Researcher: The target is a VOC family protein from Microbacteriaceae.

Target sequence: MTAYLTTRAGFIITAKDVSALAKFYVEGFDFELTTMFEDPPYAILVKEGMRLSLTEDGTRGDDIPEFTFSLDTNRDARSTCMVLEVDSCDAARAELESRGVTMRSETFRPPWGGARFFCEDPEHNLIEIEELA

Starting minibinder: SLDPDRYEPLNPIAVQRRRNEKGERVYAEGDVYRDRETGELVIVATRLSDDSPDLDIDENGVFKLSPRLSESISNVLDR

This is the structural model for those sequences.
Amino acid sequence: MTAYLTTRAGFIITAKDVSALAKFYVEGFDFELTTMFEDPPYAILVKEGMRLSLTEDGTRGDDIPEFTFSLDTNRDARSTCMVLEVDSCDAARAELESRGVTMRSETFRPPWGGARFFCEDPEHNLIEIEELA
Amino acid sequence: SLDPDRYEPLNPIAVQRRRNEKGERVYAEGDVYRDRETGELVIVATRLSDDSPDLDIDENGVFKLSPRLSESISNVLDR
Repeated sequence: MTAYLTTRAGFIITAKDVSALAKFYVEGFDFELTTMFEDPPYAILVKEGMRLSLTEDGTRGDDIPEFTFSLDTNRDARSTCMVLEVDSCDAARAELESRGVTMRSETFRPPWGGARFFCEDPEHNLIEIEELA
Repeated sequence: SLDPDRYEPLNPIAVQRRRNEKGERVYAEGDVYRDRETGELVIVATRLSDDSPDLDIDENGVFKLSPRLSESISNVLDR
């Protein structure tokens, strides 16, 4: 038995435009908007039990005042990348393209099985779409 | 309980915030509905800050969302 229970996993993306980026994840990837705050803007989205939160660039919480949520301006170097696992990369790619999602790579199919490709959101956050073997 | 013929429930919770005359953050949190008669988004409050009498809340706990928050939610939900 562990000392505590995690009830949901997720993370926060810093956004230039919280509402517009939330709309993209709802329309592009079928996330559900569960909560919207104003002043400052903040959105909570959920898909398949995962939480994705969007916080406005420049936000500094009263509870951790030495830390600022800021946009990542260096597109050539990434420390994180969201992964969405799908049952079929070919089907997911076709649907995401029809929804207007920007593709960043070809679909890679390694000899050991599975497939993956990369796309991006309107604020250029990288997203991996993966079909497991 | 709200009349379902007039009020359409929507999915998100909304948190409307502002500062009072003392500079304190006050808020109303609640479930979002569309008023079918006006087309406007309203909240049925589930949690209010202590100084909530500054909010124009009716006898059913219903009040109109700020234009900014209403636009943000509508933008996400409307395709």

Modeller: All structures and binding outcomes here are computed, not measured.

Researcher: The first variant carries I13T and N75T. Binder I13 pairs its backbone with target T34 and M36 and rests against T35, while binder N75 hydrogen-bonds to target S19 and K23. Do these swaps reduce predicted affinity?

Modeller: No, they raise it, and this variant becomes the parent. T13 keeps the pairing without the side-chain contact. T75 keeps its backbone bond to target K23 and now packs against S19, which binder S72 stops bonding to. Threonine's branched shape may suit the strand at 13, but either swap could be responsible.

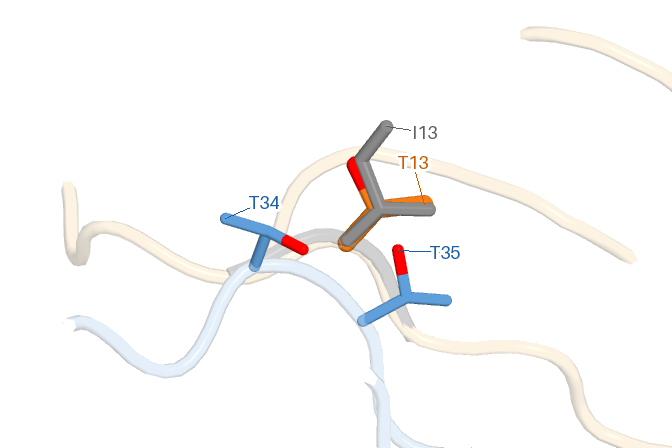
I13T beside target T34 and T35, with the old side chain gray, the new one orange and target residues blue. Only one of the repeated predictions is pictured each time, with dashes for its possible hydrogen bonds; a bond that most other predictions lack is treated as absent in the text.

Researcher: Next are V15L and R68H. Binder V15 pairs with the backbone of target M36 and E38 and packs against F37; binder R68 grazes target E38. Does the modelled association weaken or strengthen?

Modeller: It weakens greatly. L15 still meets target F37 but loses the backbone bond to E38, and H68 makes only glancing contacts. Leucine lacks valine's branch next to the backbone, so it may support the strand less well.

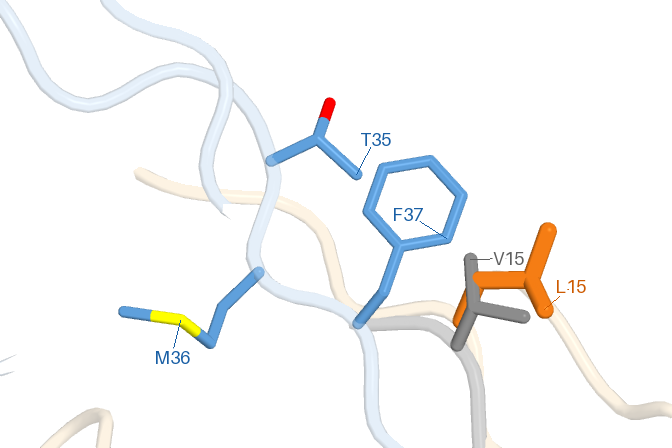
V15L with target T35, M36 and F37.

Researcher: Which way do T13Q and V15Y shift predicted affinity? Both old residues pair with the target's strand, and V15 also touches target F37.

Modeller: Sharply downward. The pairing survives and Y15 meets target F37, but binder R17 loses that ring, and binder R19 loses its salt bridge to target D62. Replacing two compact, branched residues may disturb the rest of the strand.

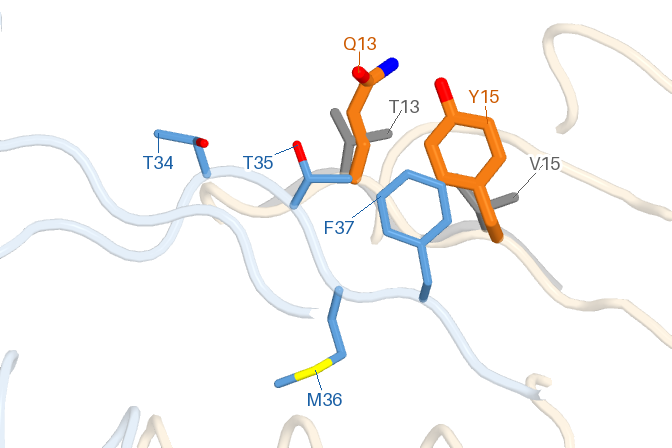
V15Y and T13Q with target T34 through F37.

Researcher: Binder R17 lies along target F37 to D39 and hydrogen-bonds to E38 and the P40 backbone. Binder S72 touches target M36. Is the R17K, S72T variant predicted to bind worse than the parent?

Modeller: Yes, much worse. K17 bonds to target E38 and D39 but leaves F37 and P40, while T72 still touches M36. The binder R19 salt bridge goes too. Keeping the positive charge is apparently not enough, though the contacts don't single out a cause.

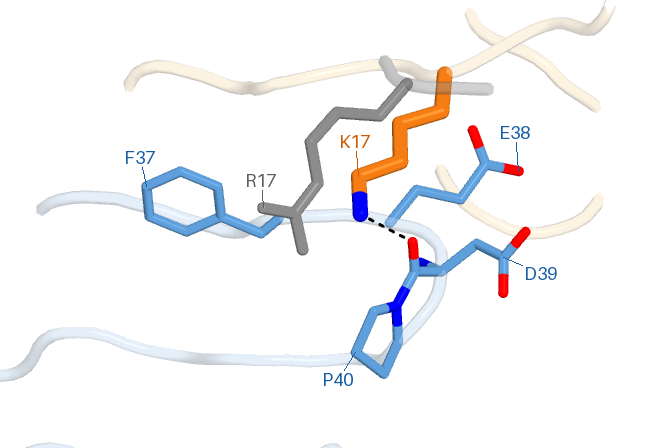
R17K with target F37 through P40.

Researcher: Do R17Y, T75N and V76T reduce predicted affinity? Binder R17 lines the target's F37 to P40 stretch, binder T75 touches target S19 and K23, and binder V76 nestles against target S19, A22 and L33.

Modeller: Yes, greatly. Y17 retains only target E38 and D39, and N75 stops packing against target S19. T76 gains a bond to the S19 backbone but brings a hydroxyl near nonpolar target A22 and L33, which may be unfavorable.

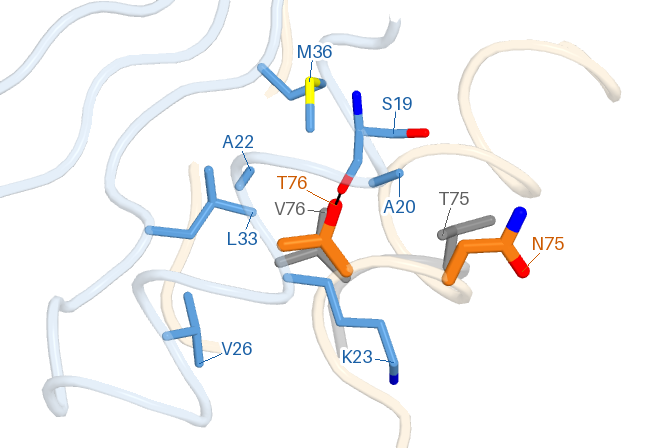
V76T and T75N with target residues including S19, A22, K23 and L33.

Researcher: Now P4E, P12L and I43M. Of these, only binder P12 steadily touches the target, at L33 and T34. Does the modelled association weaken or strengthen?

Modeller: It strengthens, and all three swaps enter the parent. L12 extends the packing to target T35, while E4 and M43 stay off the interface. Leucine's longer nonpolar side chain is a plausible source of the gain, though it is not isolated.

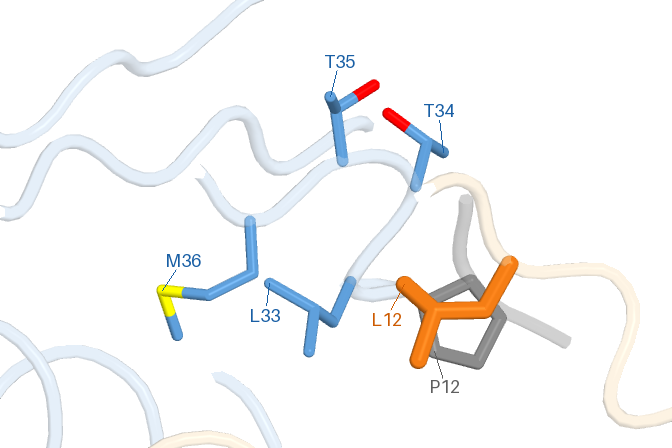
P12L with target L33 through M36.

Researcher: Which way do E4P and S72A move predicted affinity? Binder E4 has no steady contact, and binder S72 touches target M36.

Modeller: Neither way appreciably, so the parent stays. P4 makes no steady contact either, and A72 still meets target M36. This suggests that neither the glutamate nor the serine hydroxyl matters much.

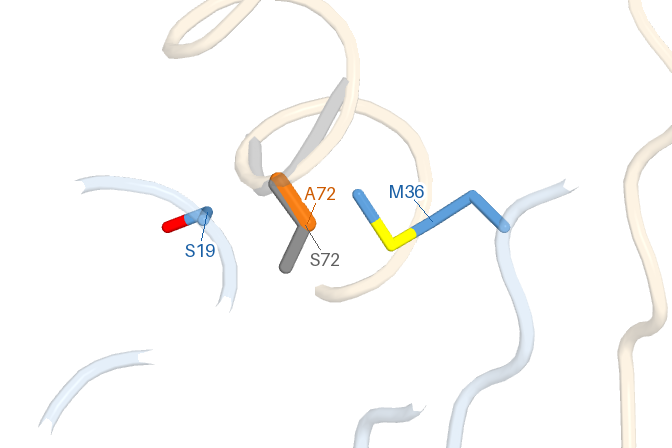
S72A with target S19 and M36.

Researcher: Is the T13V, V15I variant predicted to bind worse? In this parent, binder T13 and V15 pair with the target's strand and pack against its T35 and F37, respectively.

Modeller: No, it is about equivalent, and the parent is retained. Both positions keep their contacts, although binder S72 leaves target M36. Both new residues branch at the beta carbon, like the old ones, which probably preserves the strand's shape.

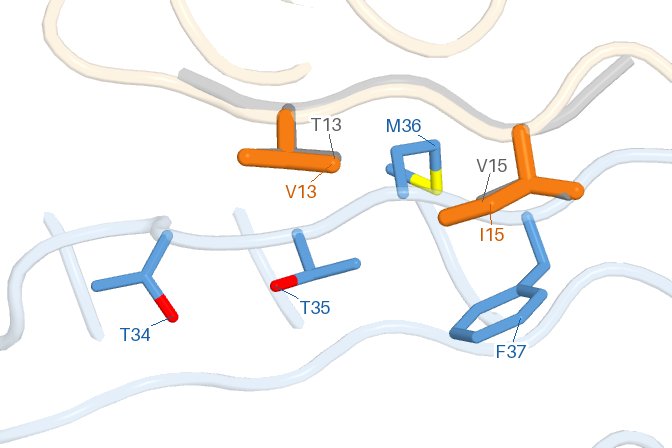
V15I and T13V with target T34 through F37.

Researcher: Binder R25 hydrogen-bonds to the backbone of target D39, and binder L69 lies against target M36 and E38. Do R25L and L69A reduce predicted affinity?

Modeller: Yes, by a large margin. L25 has no steady contact, and A69 merely brushes target E38. Binder R68 gains a salt bridge to target D39, but that apparently cannot offset a lost hydrogen bond and poorer nonpolar cover over M36.

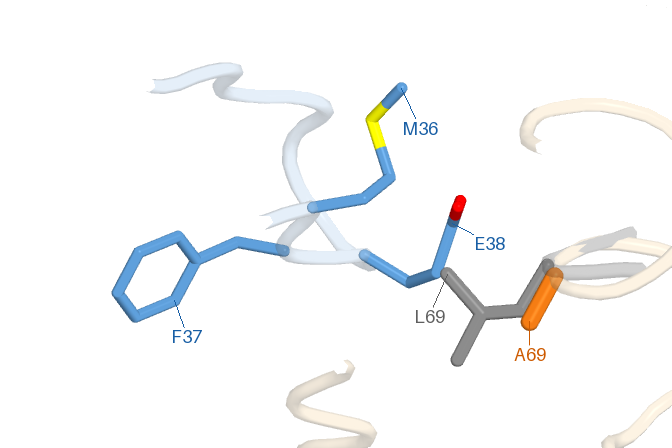
L69A with target M36, F37 and E38.

Researcher: What about V15E and R79K? Binder V15 sits against target F37, and binder R79 skims target K23 and E27. Does the modelled association weaken or strengthen?

Modeller: It weakens drastically, leaving no reliable binding arrangement from which to read contacts. A negative charge beside the target's F37 ring and acidic E38 and D39 seems likelier to be the problem than the conservative swap at the tail.

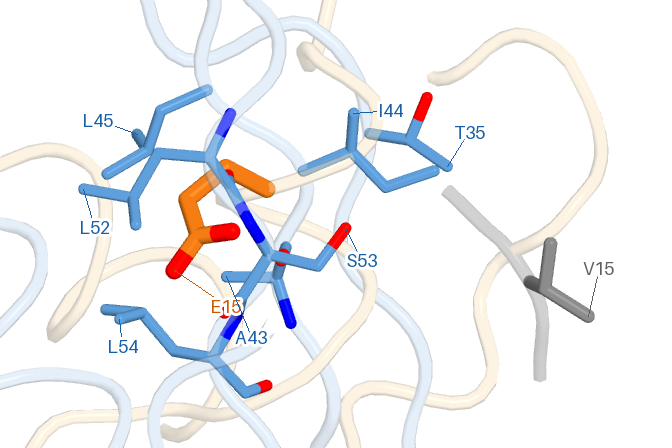
V15E laid onto the parent's pose, with target residues including T35, A43 and L45.

Researcher: Which way do R25F, V76Y and R79S shift predicted affinity? Binder R25 bonds to target D39, binder V76 packs against target S19, A22, V26 and L33, and binder R79 has only fleeting contacts.

Modeller: Steeply downward. F25 and S79 make no steady contact. Y76 trades target S19 for K23, and binder L69 and S72 both leave target M36. The ring may displace the binder's helix, and losing the D39 bond may add to the cost.

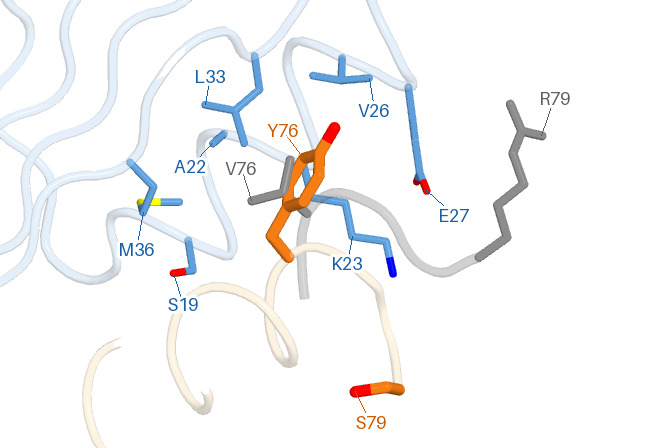
V76Y and R79S with target residues including A22, K23, V26 and L33.

Researcher: Take T13Y, R19Y and V76W. Binder T13 pairs with the target's strand, binder R19 bridges to target D62, and binder V76 sits by target A22 and L33. Is this variant predicted to bind worse?

Modeller: Yes, far worse, and its placement on the target is uncertain. Large rings at 13 and 76 may crowd sites that accommodate small side chains.

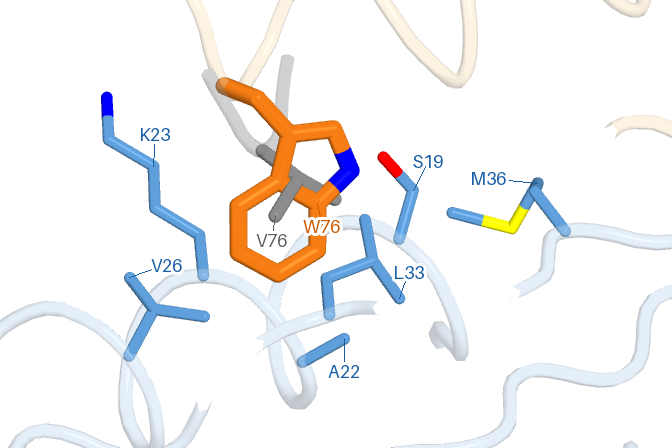
V76W with target residues including S19, A22, V26 and L33.

Researcher: Do R17Y and V76Y reduce predicted affinity? Binder R17 runs along target F37 to P40, and binder V76 touches the target's helix and L33.

Modeller: Yes, severely, with no dependable model of the complex. Each swap appears in an earlier, much weaker variant, which suggests bulk is unwelcome at one or both sites.

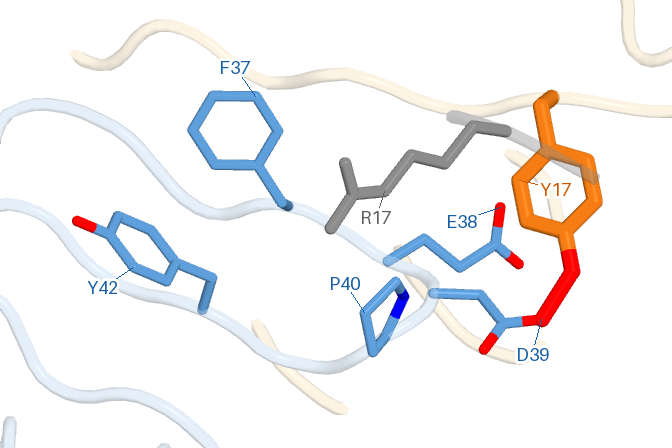
R17Y with target F37 through P40 and Y42.

Researcher: Next come V15F and Q16N. Binder V15 packs against target F37, and binder Q16 hardly reaches target E38. Does the modelled association weaken or strengthen?

Modeller: It weakens. F15 keeps the pairing and adds target T35, while N16 remains marginal. However, binder T13 loses target T35, and binder R17 loses some of its hold on target E38. The ring seems to gain contact at its neighbors' expense.

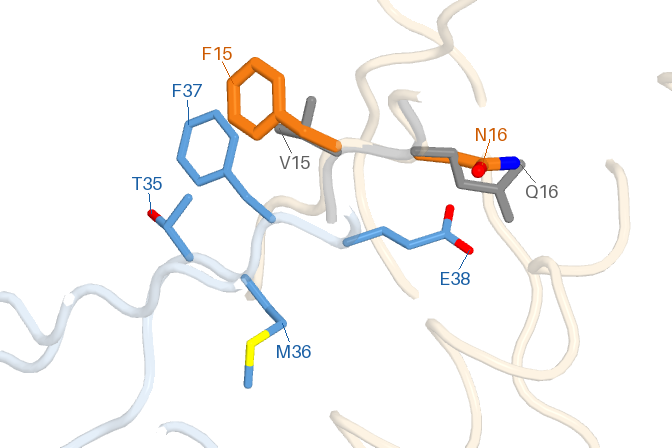
V15F and Q16N with target T35 through E38.

Researcher: Which way do R17V and R79F shift predicted affinity? Binder R17 packs against target F37 to D39 and bonds to the E38 to P40 backbone; binder R79 grazes target K23 and E27.

Modeller: Upward, making this the parent. V17 keeps just a backbone bond to target E38, and F79 has no steady contact. Binder R19 loses target D62, but binder R25 and R68 both form salt bridges with target D39. Valine may favor the strand and leave those arginines room, though F79 could also contribute.

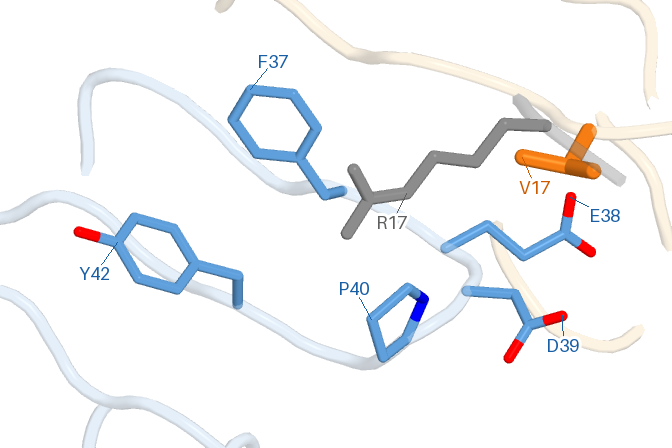
R17V with target F37 through P40 and Y42.

Researcher: Binder L12 covers target L33 to T35, and binder V15 meets target F37. Is the L12V, V15M variant predicted to bind worse?

Modeller: Yes, it is worse. V12 reaches only target L33. M15 keeps valine's contacts, but binder T13 loses target T35 and binder R68 loses its salt bridge. Shorter reach at 12 and lost branching at 15 could both matter.

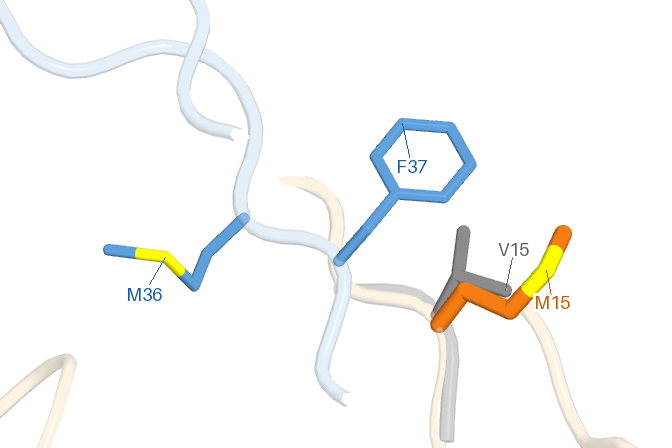
V15M with target M36 and F37.

Researcher: Which design is best overall?

Modeller: The one combining P4E, P12L, I13T, R17V, I43M, N75T and R79F. It has a confidently modelled interface and is predicted to bind far better than the start.

Its sequence: SLDEDRYEPLNLTAVQVRRNEKGERVYAEGDVYRDRETGELVMVATRLSDDSPDLDIDENGVFKLSPRLSESISTVLDF

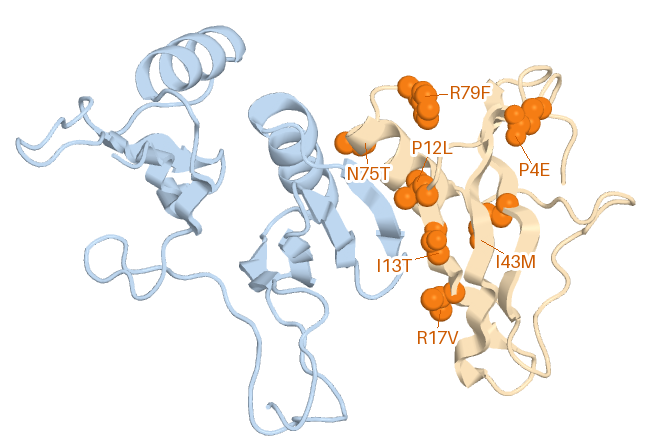
The final complex, with the target pale blue, the binder pale orange and side chains differing from the start as orange spheres.

Researcher: What does this target want from a binder?

Modeller: The predictions favor a strand paired with target T34 to E38, with leucine at binder position 12 and compact, beta-branched residues at 13, 15 and 17. They favor binder R25 and R68 near target D39, binder L69 and I73 covering target M36, and binder T75 and V76 against the target's helix, with valine also reaching L33. They disfavor designs with aromatic rings at 13, 15, 17 or 76, leucine, methionine or glutamate at 15, or nonpolar replacements for R25. Because the swaps come in groups, each single-position preference remains an inference.